Mutating an antibody Fv against a Ribonuclease 3 domain

The target is the DRBM domain of Ribonuclease 3 from Pseudothermotoga lettingae: DYKTSLQEITQARYRKLPEYVLVNEKGPSHMKKFTVELRLSGKLIAVGEGPSIKEAEKEAARRAIEKLKG

The starting Fv, numbered sequentially along each chain, is: VH: EVQLVESGGGLVQPGRSLRLSCTASGFTFSSYGMSWVRQAPGKGLEWVAEINAQKYNSHTEYAESVKGRFTISRDDSKSIVYLQMNSLRTEDTALYYCTRENEFFIPSYGYAGNAMDVWGKGTTVTVSS VL: DIQMTQSPSSVSASVGDRVTITCRASQSITINLNWYQQKPGKAPKLLIYAASNLHSGVPSRFSGSGSGTDFTLTISSLQPEDFASYFCQQDDVGTITFGGGTKVEME

Folding the sequences together gives this model.
Amino acid sequence: DYKTSLQEITQARYRKLPEYVLVNEKGPSHMKKFTVELRLSGKLIAVGEGPSIKEAEKEAARRAIEKLKG
Amino acid sequence: EVQLVESGGGLVQPGRSLRLSCTASGFTFSSYGMSWVRQAPGKGLEWVAEINAQKYNSHTEYAESVKGRFTISRDDSKSIVYLQMNSLRTEDTALYYCTRENEFFIPSYGYAGNAMDVWGKGTTVTVSS
Amino acid sequence: DIQMTQSPSSVSASVGDRVTITCRASQSITINLNWYQQKPGKAPKLLIYAASNLHSGVPSRFSGSGSGTDFTLTISSLQPEDFASYFCQQDDVGTITFGGGTKVEME
Repeated sequence: DYKTSLQEITQARYRKLPEYVLVNEKGPSHMKKFTVELRLSGKLIAVGEGPSIKEAEKEAARRAIEKLKG
Repeated sequence: EVQLVESGGGLVQPGRSLRLSCTASGFTFSSYGMSWVRQAPGKGLEWVAEINAQKYNSHTEYAESVKGRFTISRDDSKSIVYLQMNSLRTEDTALYYCTRENEFFIPSYGYAGNAMDVWGKGTTVTVSS
Repeated sequence: DIQMTQSPSSVSASVGDRVTITCRASQSITINLNWYQQKPGKAPKLLIYAASNLHSGVPSRFSGSGSGTDFTLTISSLQPEDFASYFCQQDDVGTITFGGGTKVEME
């Protein structure tokens, strides 16, 4: 689970918890596209998009892990 | 026109305190993070402190060299960022720049970039006996 | 803290020359690297953000590349107004650090 893995990384490295912020949703009700920002203490780390808030958060977490592993 | 104007610099003795101010205009101040960056005479750039936008609880970070001695703060109603400098040392002598931090989005990677896209002209702090 | 090692510390060049400046991070910062230009007596100006993205109004003769730990700023054909100091800056999570700078001077 990307969100759990990210939390372990950020706690170990920075002693901070990920914060997920819904910043946009668009499209017709049956084809909504959600945009979520992932932040650490207000600093933007990654952005994820998906057909649900849950999927957008998972994508943001996956991208954050890629950034922090590199 | 976007502007940052620093003030409050001067000559002070070691161990004393000084407060710098940076007045912002031409943009929605409360939406941006701000930083102080200093440059000793003839030397490179050294980041000092940052404070995030009010909506992100104005989180602060400090360079190790100033942690515990300097405090960054902001007053969004006046569009001013401050740097309170206590227990000043001679190595704090520098030109102090106020900077605006901007978030840049890179859709192809899904990452965000941050950079200091606006700088003031700076205010000089000299710490000398 | 992430150390940024910038080289060379200075370079003498002529108008029309290609100038390359490098910056190395002590650990991976992915693409979280910015470049700034500073002319004598003036405040720095943002040139490039996120390793390779030109800031608005920056001439196309400037380009940035790299990821991870090794980054390059290139001026493809040096112009008279490009004689200045150049600084890299990492903006990974945590603290911010600048490279030591590179002074580009007229030969």

Every structure and effect described here is computed by a predictive model, and none is measured.

What happens when VH Ala53 goes to Ser in CDR-H2 and VH Tyr111 to Ile in CDR-H3? Predicted affinity is about the same, so the starting design stays. Neither residue at VH 53 makes a lasting contact, and Ile111 rests against target Lys67 as the tyrosine does, suggesting that this contact needs no aromatic ring. Elsewhere, VL Thr30 loses touch with target Gly70.

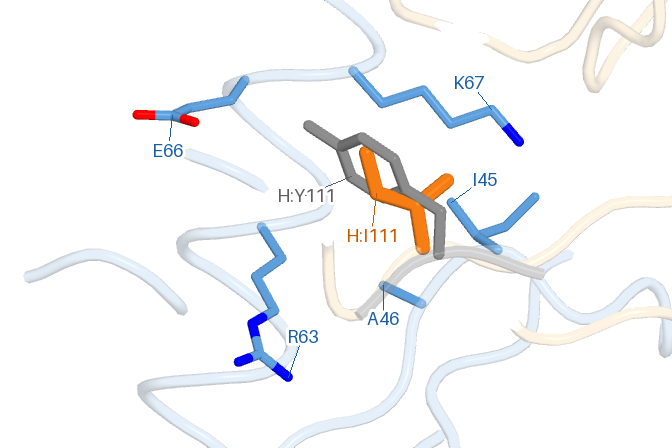
VH Tyr111 to Ile, with the old side chain in gray, the new one in orange, and target residues including Arg63, Glu66 and Lys67 in blue. These views use one predicted model apiece and draw its polar contacts as dashes; the discussion ignores those that don't recur across predictions.

How does VH Glu103 to Arg, in CDR-H3, fare? This mutant is predicted to bind far more weakly. Glu103 forms a salt bridge with target Arg39 and lies against target Leu44, whereas the mutant cannot be placed reliably on the target. The likely cause is that an attractive pair becomes two positive charges facing each other.

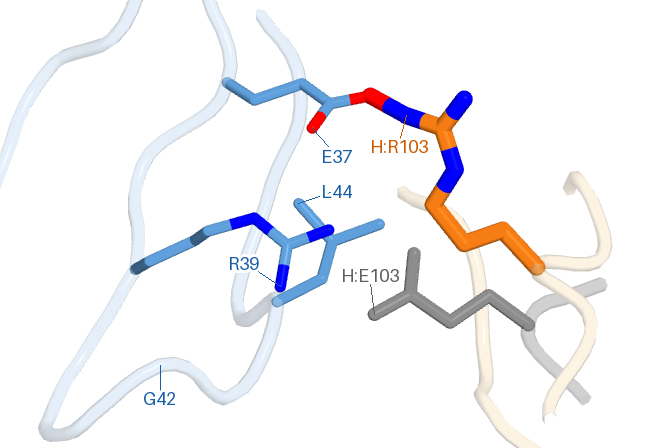
VH Glu103 to Arg, with target Glu37, Arg39 and Leu44.

What about lengthening VH Asn52 to Gln, in CDR-H2? The mutation is predicted to be harmless, but brings no gain and is not kept. Asn52 hydrogen-bonds to the backbone of target Gly42. Gln bonds to the backbone of neighboring Ser41 while still touching Gly42, so one amide appears able to stand in for the other.

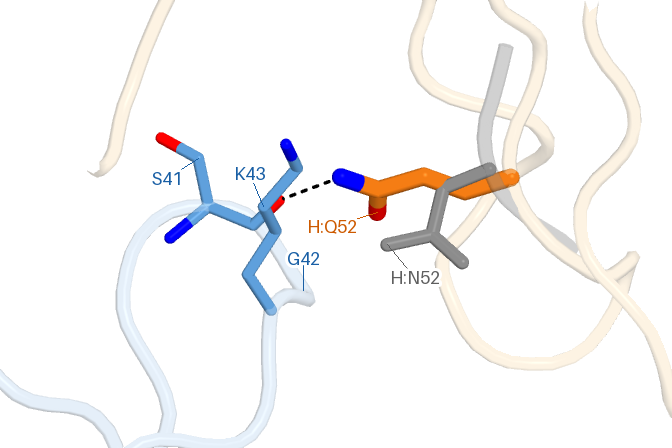
VH Asn52 to Gln, with target Ser41, Gly42 and Lys43.

What comes of pairing VH Gly110 to Asp, in CDR-H3, with VL Ile96 to Gln, in CDR-L3? The predicted effect is neutral, and neither is retained. Gly110 shares a backbone hydrogen bond with target Val47, on a strand; Asp gives this up for a salt bridge with target Arg63, on a helix. VH Phe105 also leaves Val47, while VH His59 gains a hydrogen bond to target Glu19 and VL Val93 reaches target Lys16. VL 96 only grazes target Lys43 either way. Gains and losses may simply cancel.

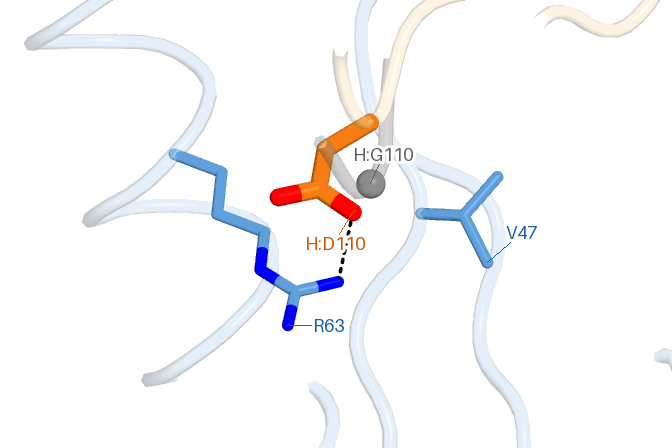
VH Gly110 to Asp, with target Val47 and Arg63.

Does VL Gly94 to Thr, in CDR-L3, make a difference? Predicted affinity is higher, and this mutant becomes the best design so far. The glycine merely brushes target Lys43, whereas the threonine sits against target Tyr14. Offering that ring a side chain to lean on plausibly outweighs the contacts lost between VL Thr30 and target Gly70 and between VL Val93 and target Ile45.

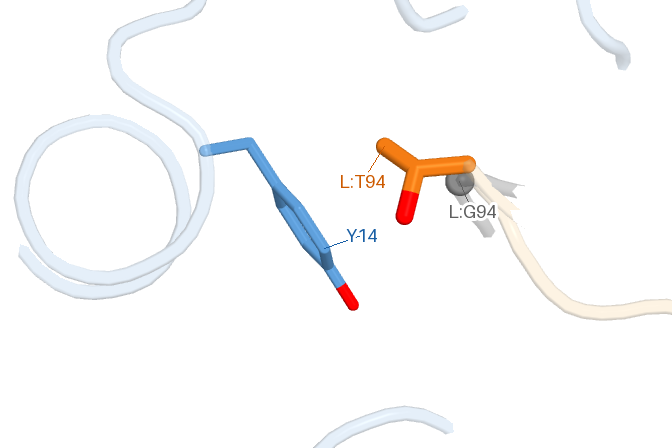
VL Gly94 to Thr, with target Tyr14.

With VL Thr94 in place, what does VH Asn52 to Asp do in CDR-H2? It is expected to reduce affinity greatly, so Asn stays. The hydrogen bond to the backbone of target Gly42 disappears, leaving Asp with only glancing contact along target Ser41 to Lys43. Asn and Gln can both donate a hydrogen bond to a backbone carbonyl. A charged Asp cannot, which probably explains why matching the shape is not enough.

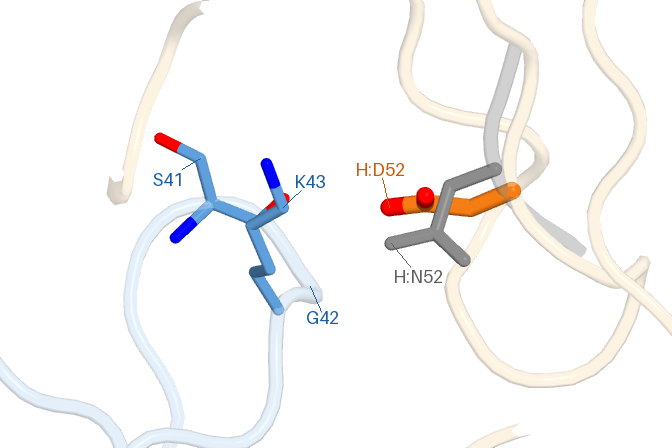
VH Asn52 to Asp, with target Ser41, Gly42 and Lys43.

And if VL Val93 goes to Asp, in CDR-L3? The predicted effect is strongly negative. Val93 nestles against target Tyr14 and Leu40, and with Asp there is no dependable model of the complex. Pressing a carboxylate onto this largely nonpolar patch would likely strip it of water with little in return.

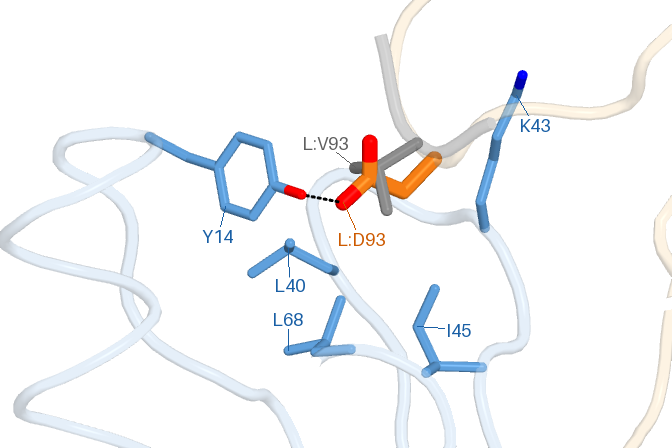
VL Val93 to Asp, with target Tyr14, Leu40, Ile45 and Leu68.

What follows from VH Gly33 to Leu, in CDR-H1, together with VH Tyr109 to Leu, in CDR-H3? The mutant is predicted to bind more tightly, and both mutations are carried forward. Leu33 reaches target Lys43, whose long hydrocarbon stem suits a nonpolar neighbor, where glycine has no stable contact. VH 109 skims target Arg63 before and after. VL Asp92 gains a hydrogen bond and close contact with target Tyr14, and VL Thr30 returns to target Gly70 as VL Ser28 loses a hydrogen bond there. Leu33 makes the more visible change, but the pairing leaves the credit undecided.

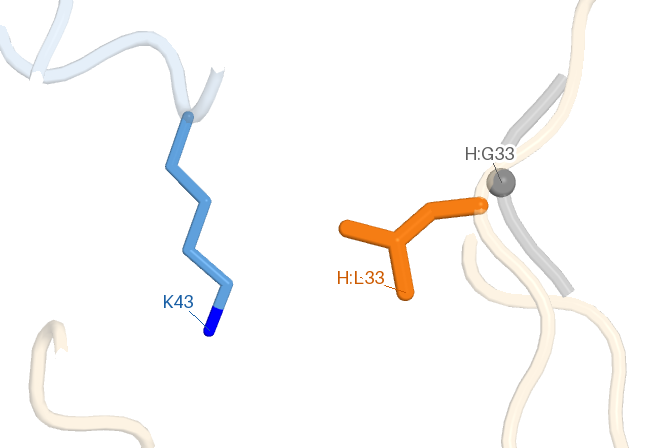
VH Gly33 to Leu, with target Lys43.

How does this design respond to VH Ala112 to Gln, in CDR-H3? Predicted affinity is lower, and Ala is kept. The alanine touches target Leu44 while its backbone hydrogen-bonds to target Ile45 and Lys67; Gln holds none of these. Despite some new contacts with target Leu44 and Ala46, VH Gly110 loses its bond to target Val47, VH Leu33 leaves target Lys43, and VH Glu103 ends up near the like-charged target Glu37. The longer side chain seems not to fit, shifting the binder.

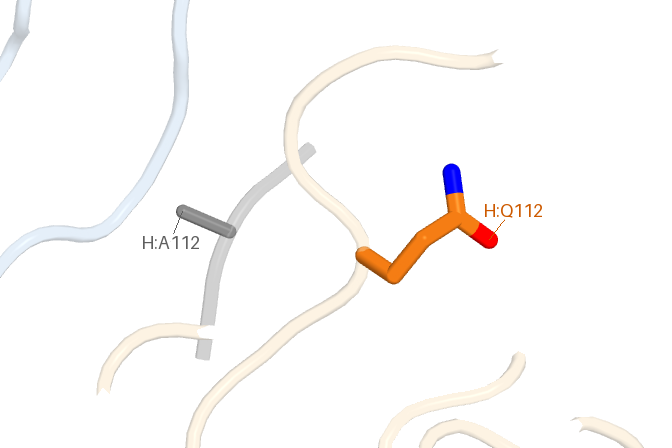
VH Ala112 to Gln, with the old binder laid onto the new pose and no target residue near enough to draw.

What if VH Glu103 goes to Tyr, an uncharged aromatic, in CDR-H3? This is predicted to be very harmful. Glu103 pairs with target Arg39 beside Leu44, and no convincing bound arrangement emerges for the tyrosine. Since both a neutral and a positive replacement fare badly, losing the salt bridge itself probably matters, though both are also bulkier than Glu.

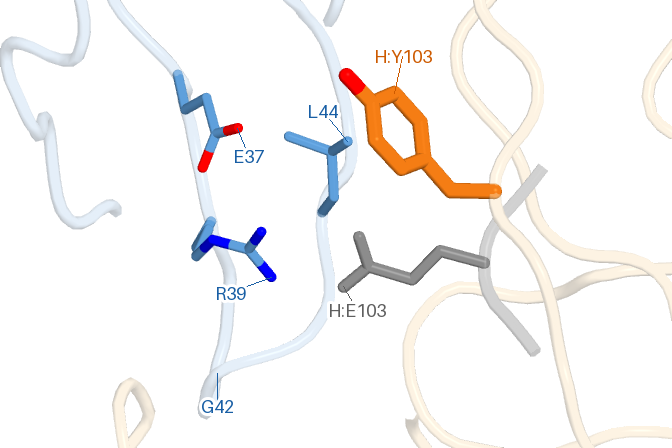
VH Glu103 to Tyr, with target Glu37, Arg39 and Leu44.

Where do VH Tyr56 to Phe, in CDR-H2, and VH Tyr111 to Arg, in CDR-H3, lead? Predicted affinity is much lower, and both are set aside. Phe56 still covers target Arg39 and Gly42 but lacks the hydroxyl that bonds to Arg39. Tyr111 here spans target Arg63, Glu66 and Lys67, whereas Arg111 engages only Glu66, through a salt bridge. VL Asp92 gains another with target Arg13, and VL Val93 leaves target Lys16. The cost could come from the missing hydroxyl, from a positive charge near Arg63 and Lys67, or from both.

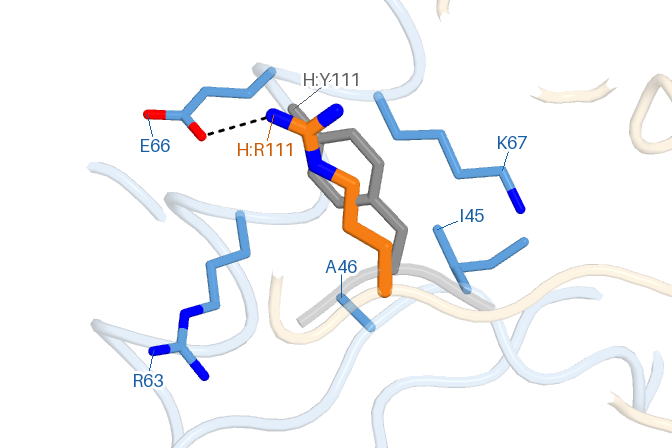
VH Tyr111 to Arg, with target Arg63, Glu66 and Lys67.

What does VH Tyr111 to Ile, in CDR-H3, do alongside VL Ser28 to Gly, in CDR-L1? The pair is expected to enhance affinity and joins the best design so far. Ile111 lies along target Arg63 and Lys67 but releases Glu66, while VL 28 stays at the fringe of target Gly70. VL Thr30 gains a hydrogen bond to the backbone of target Lys67, and VL Asp91 loses its salt bridge with target Lys43. These contacts do not clearly explain the gain. Ile111 also appears in the neutral first mutant, so its partner or the changed background may matter.

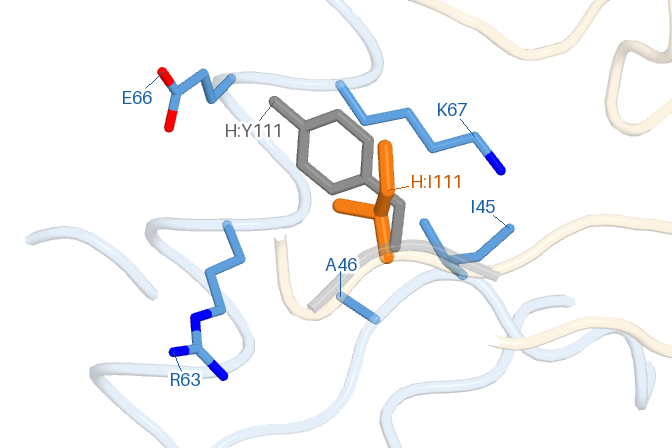
VH Tyr111 to Ile, with target Arg63, Glu66 and Lys67.

What is the effect of VH Gly113 to Ile, in CDR-H3? It is predicted to be helpful, and is carried forward. Glycine grazes target Leu44 and Lys67, and Ile only Lys67, so direct contact explains little. Elsewhere, VL Asp91 recovers its salt bridge with target Lys43, VH Asn52 regains its bond to target Gly42, and VL Thr94 reaches target Lys16. Replacing a flexible glycine with a branched residue may steady the loop and its surroundings.

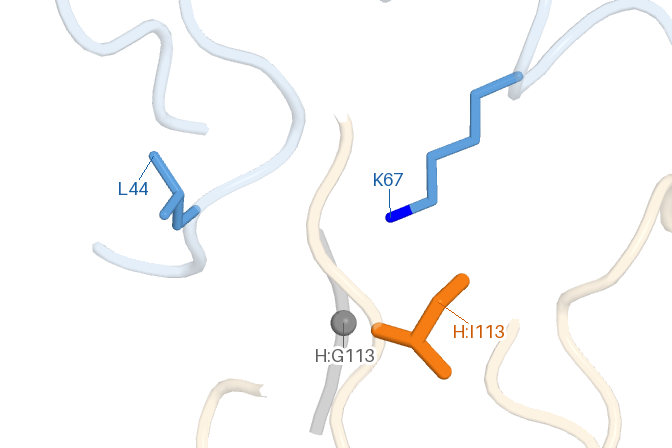
VH Gly113 to Ile, with target Leu44 and Lys67.

How about VH Leu109 to Ala, in CDR-H3, with VL Gly28 to Leu, in CDR-L1? This mutant is predicted to bind more weakly and is dropped. VH 109 remains in marginal contact with target Arg63, and VL 28 trades a faint touch on target Gly70 for one on Lys69. The contacts reveal neither the reason nor which mutation is responsible.

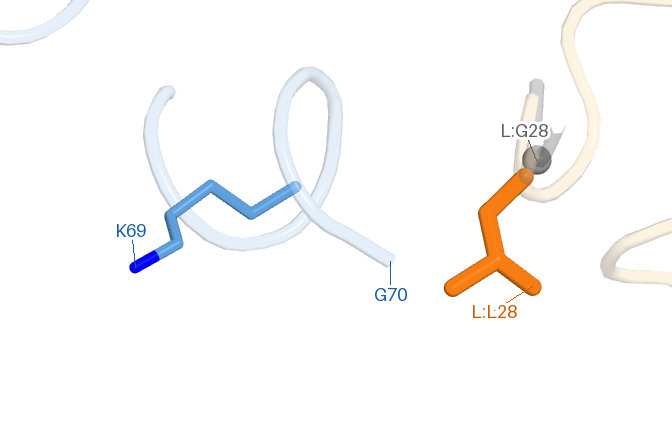
VL Gly28 to Leu, with target Lys69 and Gly70.

What happens with VH Leu109 to Lys and VH Ala112 to Gly, both in CDR-H3? Predicted affinity is essentially unchanged, so the best design so far stands. Lys109, like Leu, hardly meets target Arg63. Gly112 loses the contact with target Leu44 but, unlike Gln, preserves the backbone bonds to target Ile45 and Lys67, which suggests that they matter more than the methyl group. VH Asn52 shifts its bond from target Gly42 to Ser41, while VH Ile111 and VL Thr94 let go of target Arg63 and Lys16, respectively.

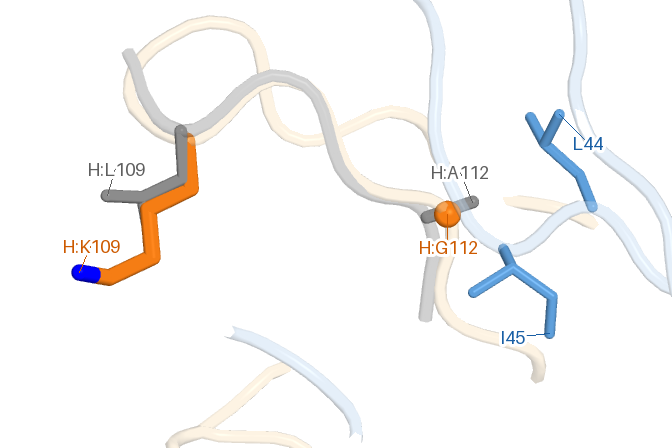
VH Ala112 to Gly and VH Leu109 to Lys, with target Leu44 and Ile45.

The best design overall carries VH Gly33 to Leu, Tyr109 to Leu, Tyr111 to Ile and Gly113 to Ile, with VL Ser28 to Gly and Gly94 to Thr. Its predicted affinity is far higher than that of the start, and its sequence is: VH: EVQLVESGGGLVQPGRSLRLSCTASGFTFSSYLMSWVRQAPGKGLEWVAEINAQKYNSHTEYAESVKGRFTISRDDSKSIVYLQMNSLRTEDTALYYCTRENEFFIPSLGIAINAMDVWGKGTTVTVSS VL: DIQMTQSPSSVSASVGDRVTITCRASQGITINLNWYQQKPGKAPKLLIYAASNLHSGVPSRFSGSGSGTDFTLTISSLQPEDFASYFCQQDDVTTITFGGGTKVEME

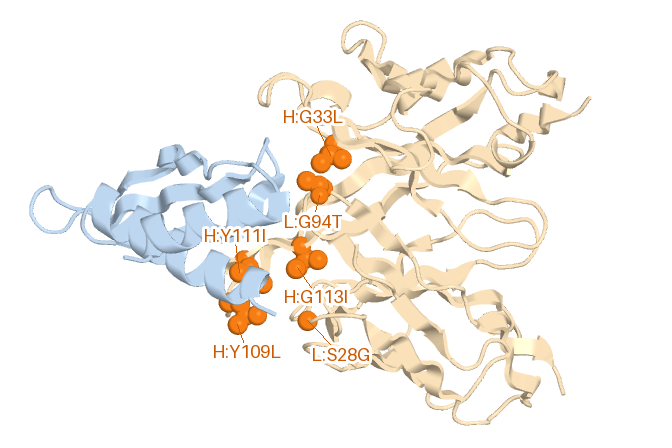
The whole final complex, with the target in pale blue, the binder in pale orange and the side chains that differ from the start as orange spheres.

The predictions favor a binder that meets this target's basic residues with acids: VH Glu103 at target Arg39 and, though untested by mutation, VH Glu50 and VL Asp91 at target Lys43 and VH Glu61 at target Lys16. They favor an amide at VH 52 for the target's Ser41 and Gly42 backbone, and a small residue at VH 112 so that CDR-H3 can bond to the strand at target Ile45. Tyr is the safer choice at VH 56.

Around these polar contacts, the predictions favor Val at VL 93 and Thr at VL 94 against target Tyr14, Ile or Tyr at VH 111 along the target helix, and Ile over Gly at VH 113. Leu at VH 33, against target Lys43, has support only as part of a pair. The substitutions to avoid are Arg or Tyr at VH 103, Asp at VH 52 or VL 93, and Gln at VH 112, along with the combinations of VH Phe56 with VH Arg111 and of VH Ala109 with VL Leu28.